How does a small protein hold on to a surface that is part grease, part bare backbone and part charge? This site on a FAS1-like dehydratase domain-containing protein from Actinomycetes offers all three: helices bearing nonpolar side chains, a strand edge available for hydrogen bonds, and a group of arginines. Each needs something in return for the water a binder displaces.

The target sequence: MADTAPLTNETGPGPSPQLTKETGPRPSPRLTRDTGPALSPGARLTPFTVTVERGRLRFFGSVIGLEDTEFTSLERAREAGHHDLPVPPTFLFGLELEHQAHAQGPDGPPVDPSRVLHTEQSFNYHETAHAGDELVFSPVITDVYRRRAGTMEFVVRDTAVTRPDGTAVADLHQVIMVRHPEGER

The starting minibinder, 67 residues long: NAPYLYALAMRALVASLAKIENGKIKYRFDTSSDNVDDKSDEEIDKIFEKQQKLFDEKMDIILKKLQ

Here is the predicted structure of the unmutated complex.
């Protein structure tokens, strides 16, 4: 009995009936799979590479109130000893989440984000990243389990972030909780 | 670009609630696998509503800056 992980939800139901926020309480992401269990503990997801874009760093900084700091101003960054804008740790989580939201199949997002709770995120740093860096994300699903008679699914994701030469930059730890409608599992 | 905006809003939400604990940056929202069995359906509904409200607040900031 070969179990192709992730077997059960690669081809889940079509997108949410609402793909925008004008008729719902939140923006609907592009949905490509069912919210049911899709991943097995130990699954290695497809690694991906991102180049850190200075413009995205500056915009994120402005959203969270870091204007005129080393995170948004080259002058300030250089005064602090950086050759370009340093990446704050939470930015790396955003790069991973953005990639997941574009991905297909088991690497992709749950079908209905209104059923998803981001319960935990943590970071272990090894080096500072900067605008212009290429970073390799190597995600592993380290655990998947259920609570509340199967209606709450927990997915634990640990991602090694490295330079192309293998140098460690960060370790990302994420836990999401997915609420399943009663009777789906 | 809905996936980028979704990721940016969630990142901003996490950034606003993260704390430094034992030299690590950690974020934890209201419930976990250790306590979810002890909560009523209404308590869980409120926890989801709370995160959605915080997400919407970050999305509003983002959308205003894009205007």
């Amino acid at each position: 009995m070969a179990d192709t992980a992730p077997l059960t939800n690669e081809t889940g139901p079509g997108p949410s009936p609402q793909l925008t926020k004008e008729t719902g309480p939140r923006p609907s992401p592009r949905l490509t799979r069912d919210t049911g269990p899709a991943l097995s503990p130990g699954a290695r997801l497809t690694p991906f590479t991102v180049t850190v874009e200075r413009g995205r760093l500056r915009f994120f900084g402005s959203v969270i109130g870091l204007e005129d700091t080393e995170f948004t101003s080259l002058e300030r960054a250089r005064e602090a000893g950086h050759h370009d804008l340093p990446v704050p740790p939470t930015f790396l989580f955003g790069l991973e989440l953005e990639h997941q939201a574009h991905a297909q199949g088991p690497d992709g997002p749950p079908v209905d984000p209104s059923r998803v709770l981001h319960t935990e995120q943590s970071f272990n740093y090894h080096e500072t990243a900067h605008a212009g860096d290429e970073l390799v994300f190597s995600p592993v699903i380290t655990d998947v389990y259920r609570r509340r008679a199967g209606t709450m699914e927990f997915v634990v994701r640990d991602t090694a972030v490295t330079r192309p030469d293998g140098t460690a930059v960060a370790d990302l730890h994420q836990v999401i909780m997915v609420r399943h409608p009663e009777g789906e599992r | 670009n809905a996936p980028y905006l979704y990721a940016l809003a969630m990142r901003a939400l996490v950034a606003s609630l993260a704390k430094i604990e034992n030299g690590k940056i950690k974020y934890r929202f209201d419930t976990s696998s250790d306590n979810v069995d002890d909560k009523s359906d209404e308590e869980i509904d409120k926890i989801f509503e709370k995160q959605q409200k915080l997400f919407d607040e970050k999305m509003d900031i983002i959308l205003k800056k894009l205007q």

The binder's first helix lies against the target's helices, one of its strands pairs with target T119 to F123, and the following loop and second helix reach target R147, R148 and R179. The structures are computed rather than measured, as is every verdict on whether binding rises, falls or holds. Each mutant makes one swap in the reference, the best binder so far.

What happens if I62→Y places an aromatic ring in the binder's second helix?

Result: Computed binding goes down sharply. Tyrosine touches target F59 and V63, as isoleucine does, but contacts along the first helix change, with binder L8 losing target F60 and binder Y6 trading target L97 for P113. The bulkier ring may disturb how both helices sit.

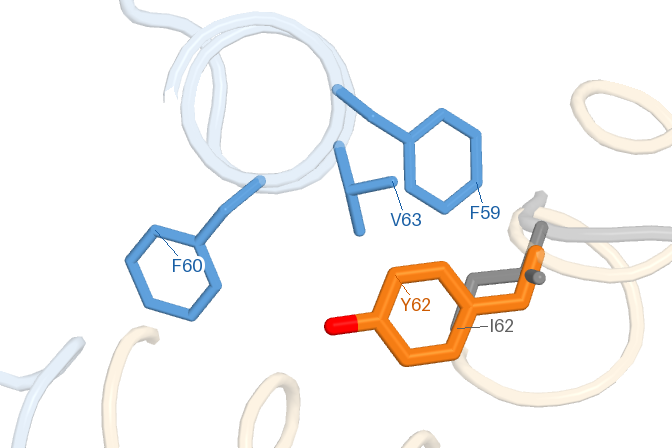
I62→Y beside target F59, F60 and V63, with the old side chain gray, the new one orange and target residues blue. Here and below, any dashes link polar atoms that lie close in one sampled model; a bond that most other predictions lack is treated as absent in the text.

What does Y27→E do in the pairing strand?

Result: Predicted binding is weaker. Tyrosine lies along target H118 to Q121, hydrogen bonding to the backbones of H118 and Q121. Glutamate touches only target F123, the binder shifts, and binder I25 loses its backbone pairing. The ring probably helps hold the strand in place.

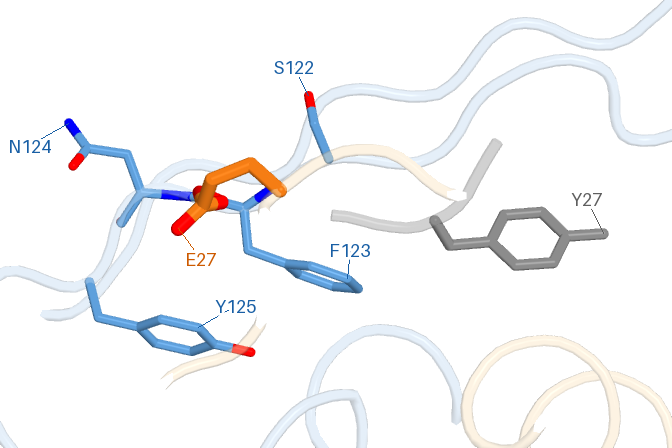
Y27→E near target S122 to Y125, with the old binder laid onto the new pose.

And next door, what of K26→M?

Result: This mutant comes out ahead in the prediction and becomes the reference. Both side chains rest against target S122, while binder Y6 gains a hydrogen bond to target H118. An uncharged chain may suit this spot, though the local contacts do not explain the gain.

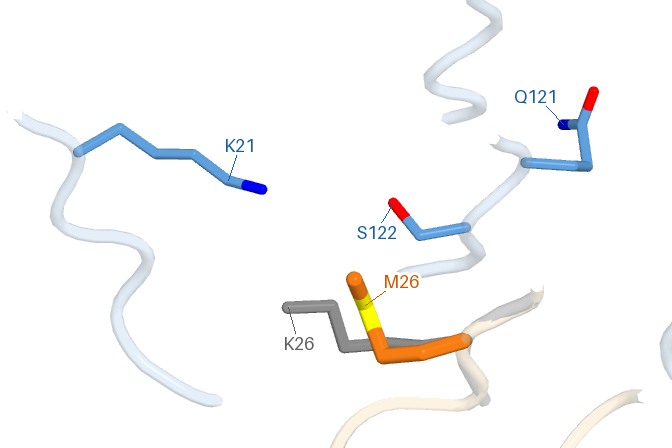
K26→M near target K21, Q121 and S122, with the old binder overlaid on the new pose.

How does the strand respond to a charge, with I25→D?

Result: The predicted effect is negative. Isoleucine nestles among target L7, P89, F123 and Y125; aspartate keeps only F123, including the backbone hydrogen bond. A carboxylate is presumably a poor match for these largely nonpolar neighbors.

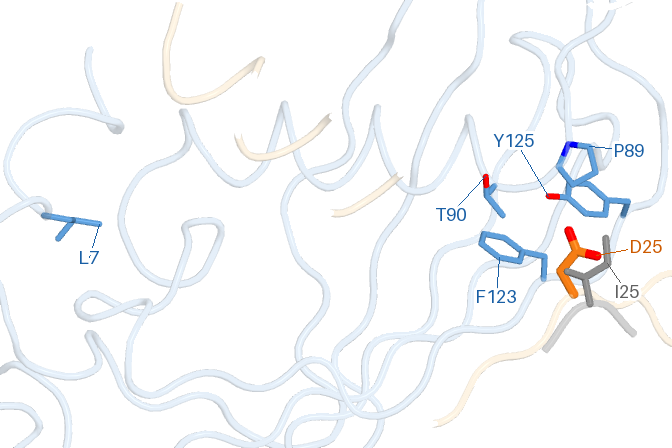
I25→D among target L7, P89, F123 and Y125.

Does P3→Y, at the start of the first helix, make a difference?

Result: Computed binding is about the same, and the reference keeps proline. Either residue meets target A101 and H102, so the larger ring finds no new partner.

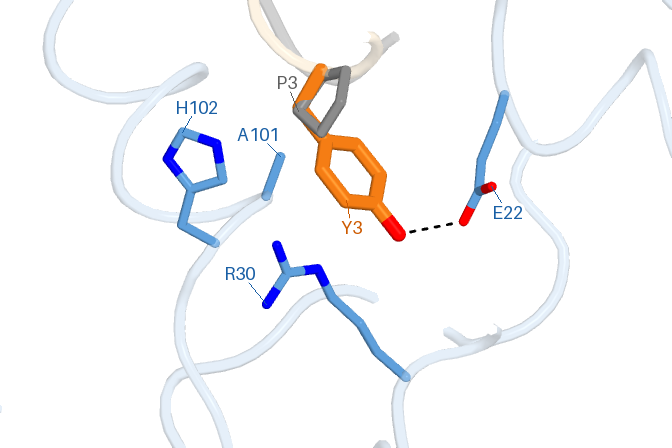
P3→Y near target A101 and H102, with the old binder superimposed on the new pose.

What if A18→I enlarges a loop residue?

Result: The swap is predicted to be damaging. Alanine only grazes target P6 and L7. Isoleucine reaches target T90, but binder Y6, I25 and Y27 lose touch with target L97, Y125 and T119, respectively. The added bulk may unsettle the wider interface.

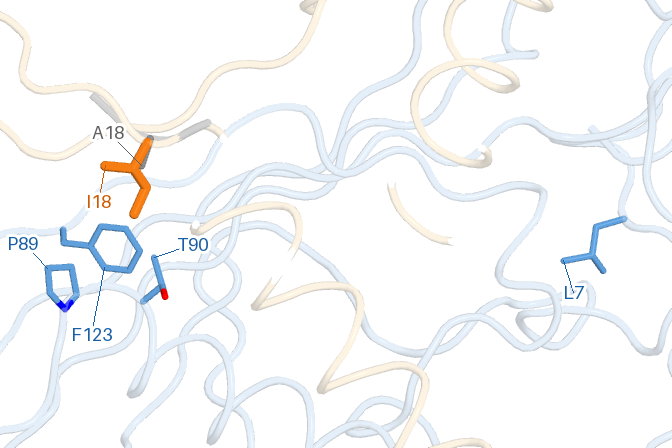
A18→I beside target L7, P89, T90 and F123.

How does a ring compare with a flexible chain in M26→F?

Result: The two come out about level in the prediction, so methionine stays. Phenylalanine leans on the same target S122, suggesting that either nonpolar shape serves here.

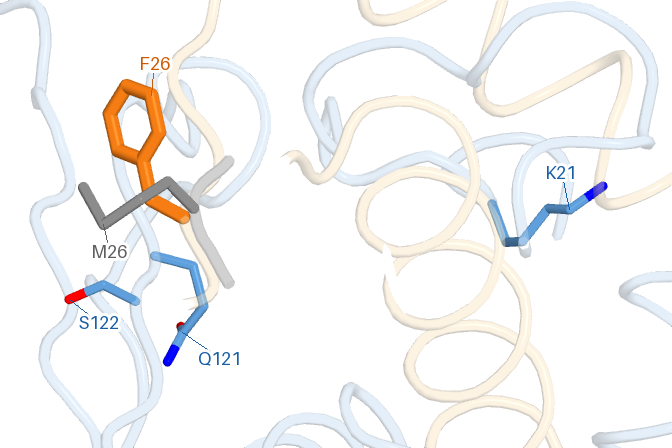
M26→F near target K21, Q121 and S122.

What follows when T31→V exchanges a hydroxyl for a methyl just past the strand?

Result: Computed binding goes up, and valine joins M26 in the reference. Like threonine, it contacts target M177, and binder I44 regains its starting contacts with target R148 and M152. With shape nearly conserved, the likely benefit is a fully nonpolar surface against the target's methionine.

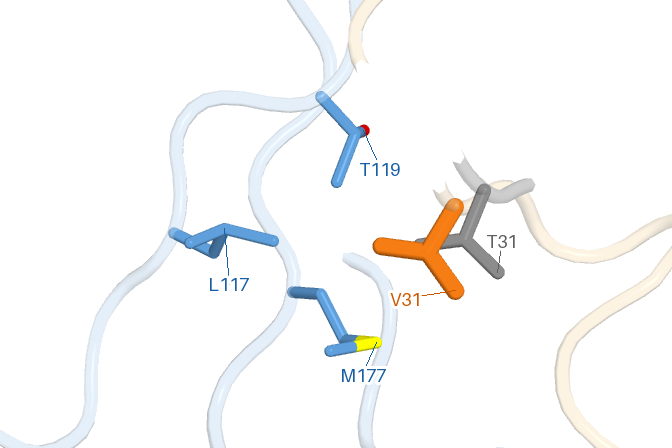
T31→V beside target L117, T119 and M177.

Back on the strand, what does F29→E do?

Result: The mutant comes out behind in the prediction. Backbone pairing with target T119 survives, but the ring's contact with target L117 is gone, and binder Y27 loses its hydrogen bond to target H118. The strand seems to need nonpolar contact as well as pairing.

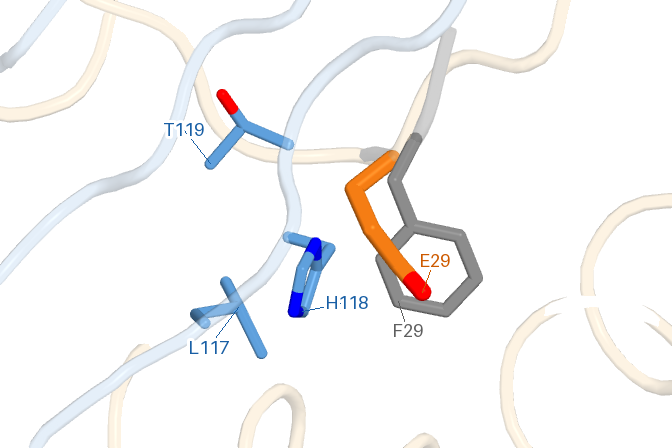
F29→E alongside target L117, H118 and T119.

What about S33→Y, in the loop beyond?

Result: It is predicted to be tolerated, with no clear gain, and serine is retained. Serine's hydrogen bond to target Y145 gives way to one from the binder's backbone to target R147, while contact with target F154 persists. The exchanges may roughly cancel.

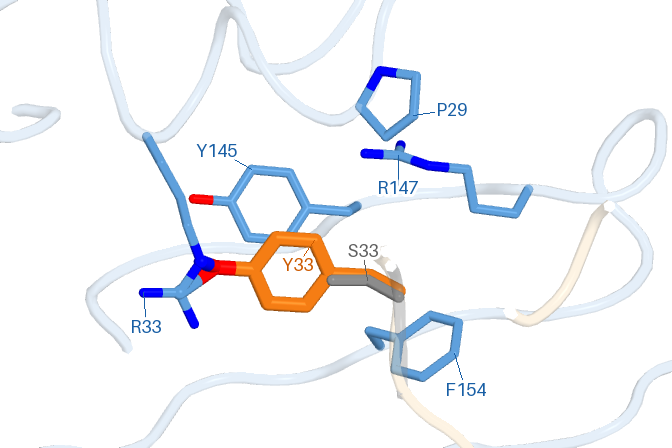
S33→Y near target Y145, R147 and F154.

Returning to binder position 25, how does I25→Y fare?

Result: Predicted binding holds steady, and the reference is unchanged. Tyrosine gives up target Y125 but keeps P89, F123 and the backbone pairing. Its ring plausibly supplies the nonpolar surface that aspartate lacks.

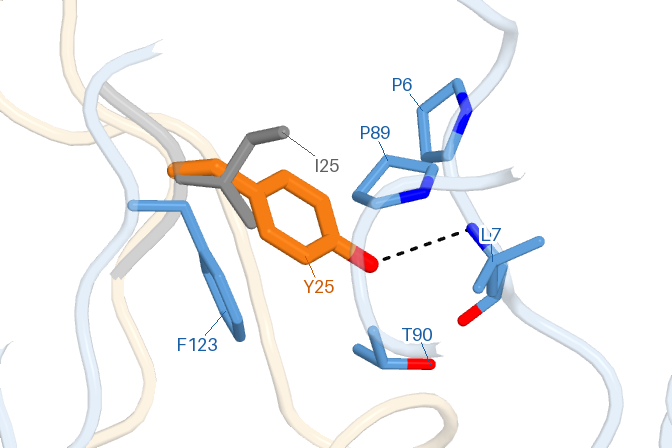
I25→Y near target P89, T90 and F123, with the old binder laid onto the new pose.

What does I61→W bring to the second helix?

Result: Computed binding hardly moves, and the swap is left behind. Tryptophan settles against target V63, which isoleucine merely brushes, while binder R11 loses its hydrogen bond to target F91. A fuller contact need not mean a net gain.

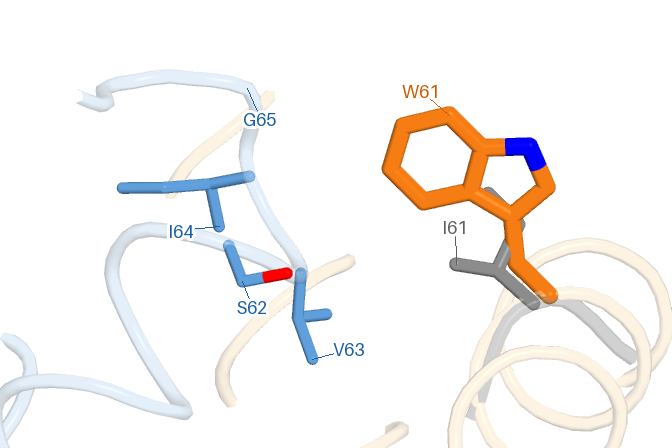
I61→W beside target S62 to G65.

Suppose I62→V shortens the next residue by a carbon: what then?

Result: The predicted effect is neutral, and isoleucine stays. Valine keeps target V63 but no longer reaches F59. Taken with the tyrosine mutant, this suggests that the position accepts trimming more readily than a large ring.

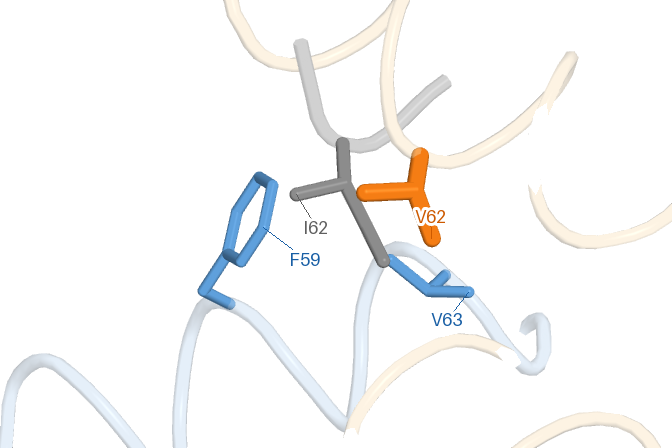
I62→V next to target F59 and V63.

How does the loop respond to V31→Y?

Result: Predicted binding is much weaker. Valine's contact with target M177 disappears, and tyrosine only skims target T119. The ring probably cannot fit the space that threonine and valine occupy.

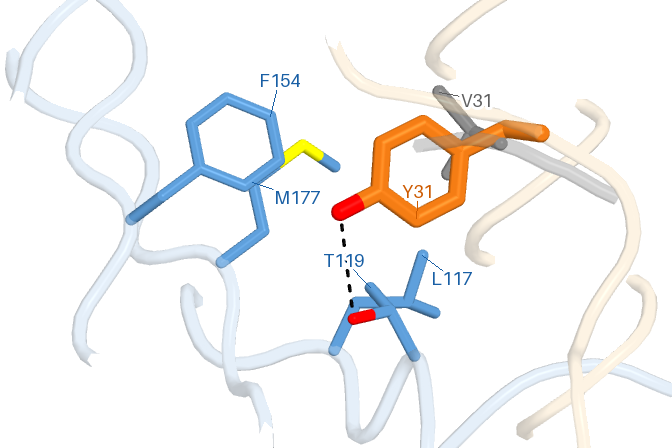
V31→Y near target L117, T119, F154 and M177, with the old binder overlaid on the new pose.

What happens when V36→D sets an acid near the target's arginines?

Result: Computed binding goes down steeply. Valine fits against target R147, R148 and F154, its backbone hydrogen bonded to R148. Aspartate loses all of this and touches target M152 instead, forming no salt bridge; binder V31 also leaves target M177. Arginine has a hydrocarbon stem as well as a charge, and this spot apparently rewards nonpolar contact.

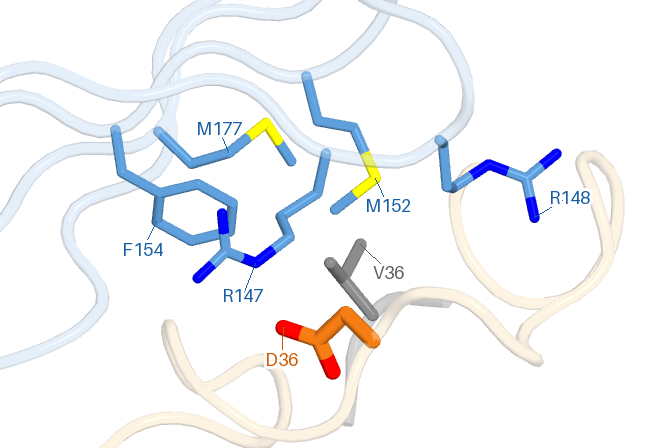
V36→D among target R147, R148, M152 and F154.

Does moving a branch point, with I25→L, matter?

Result: The prediction is essentially a tie, so isoleucine remains. Like tyrosine, leucine retains target P89, F123 and the backbone hydrogen bond while losing target Y125, a contact that therefore looks dispensable.

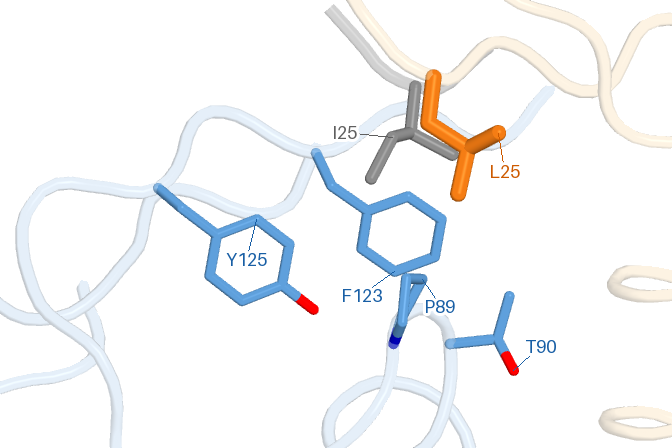
I25→L beside target P89, F123 and Y125.

What comes of reversing a charge in the first helix with R11→D?

Result: Predicted binding is stronger, and this mutant becomes the reference. Arginine touches target F60, F91, F93 and G94, hydrogen bonding to the F91 backbone. Aspartate gives up F91, keeps the others, and hydrogen bonds to target T90 and the G94 backbone. Binder M10 and K24 also pick up target F93 and N124, respectively. A short hydrogen bond acceptor may fit here better than a long donor.

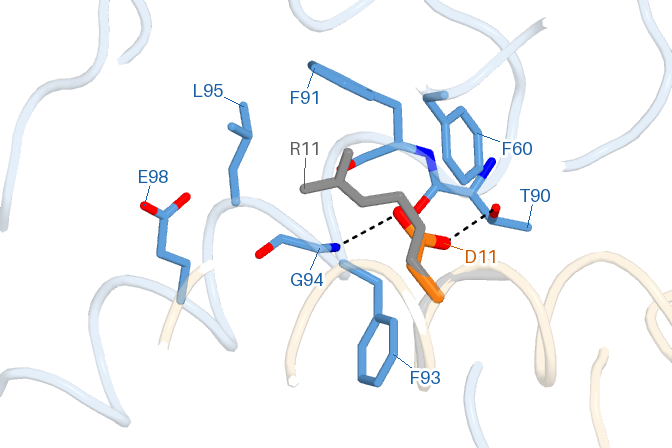
R11→D among target F60, T90, F91, F93 and G94.

And if Y27→G removes a side chain altogether?

Result: The mutant comes out far behind in the prediction. Tyrosine's contacts with target H118 to Q121 vanish, the binder moves, and glycine pairs with the backbone of target Y125 instead. Binder F29 also loses target L117. Since glutamate displaces the binder too, tyrosine likely sets the strand's alignment.

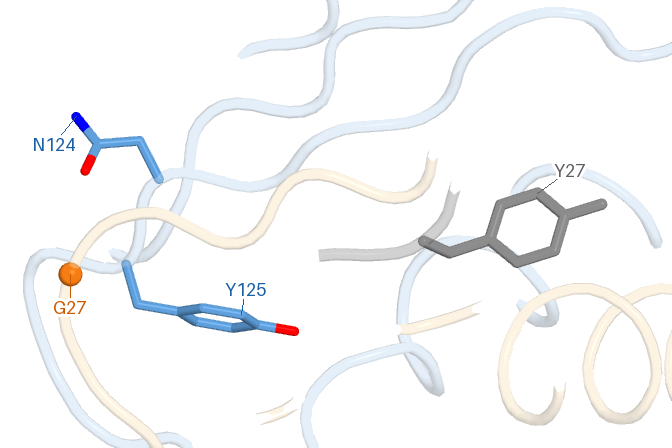
Y27→G near target N124 and Y125, with the old binder superimposed on the new pose.

The best design overall carries K26→M, T31→V and R11→D. It comes out far ahead of the start in the prediction, and its interface is modelled with confidence.

Its sequence: NAPYLYALAMDALVASLAKIENGKIMYRFDVSSDNVDDKSDEEIDKIFEKQQKLFDEKMDIILKKLQ

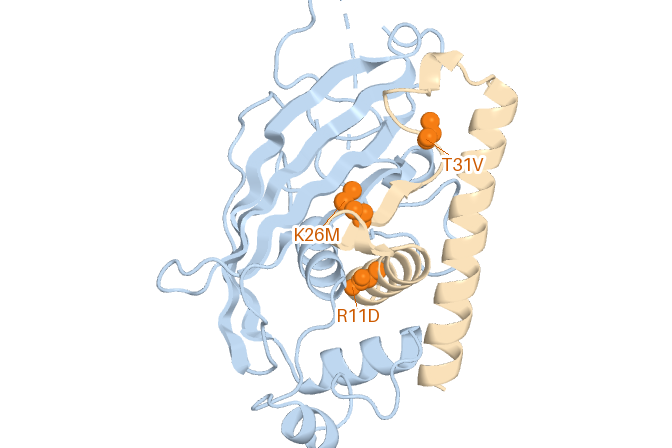
The final complex, with the target pale blue, the binder pale orange and the side chains changed by R11→D, K26→M and T31→V as orange spheres.

So what does this target want? The predictions favor a binder strand paired with target T119 to F123, with Y27 lying along that edge and F29 covering target L117. They prefer nonpolar surface at binder position 25 (isoleucine, leucine or tyrosine) and position 26 (methionine or phenylalanine). In the loop they favor compact, nonpolar V31 against target M177 and V36 against target R147, R148 and F154; in the first helix, D11 hydrogen bonded to target T90 and G94. The model also places binder F48 against target L117 and M177, with salt bridges from binder D41 and D45 to target R148 and R179, though no swap tests these.

The predictions argue against acids at binder positions 25, 27, 29 and 36, glycine at 27, added bulk at 18, and a ring as large as tyrosine at 31 or 62. They favor a new charge where it finds hydrogen bond partners, and nonpolar side chains sized to the space available.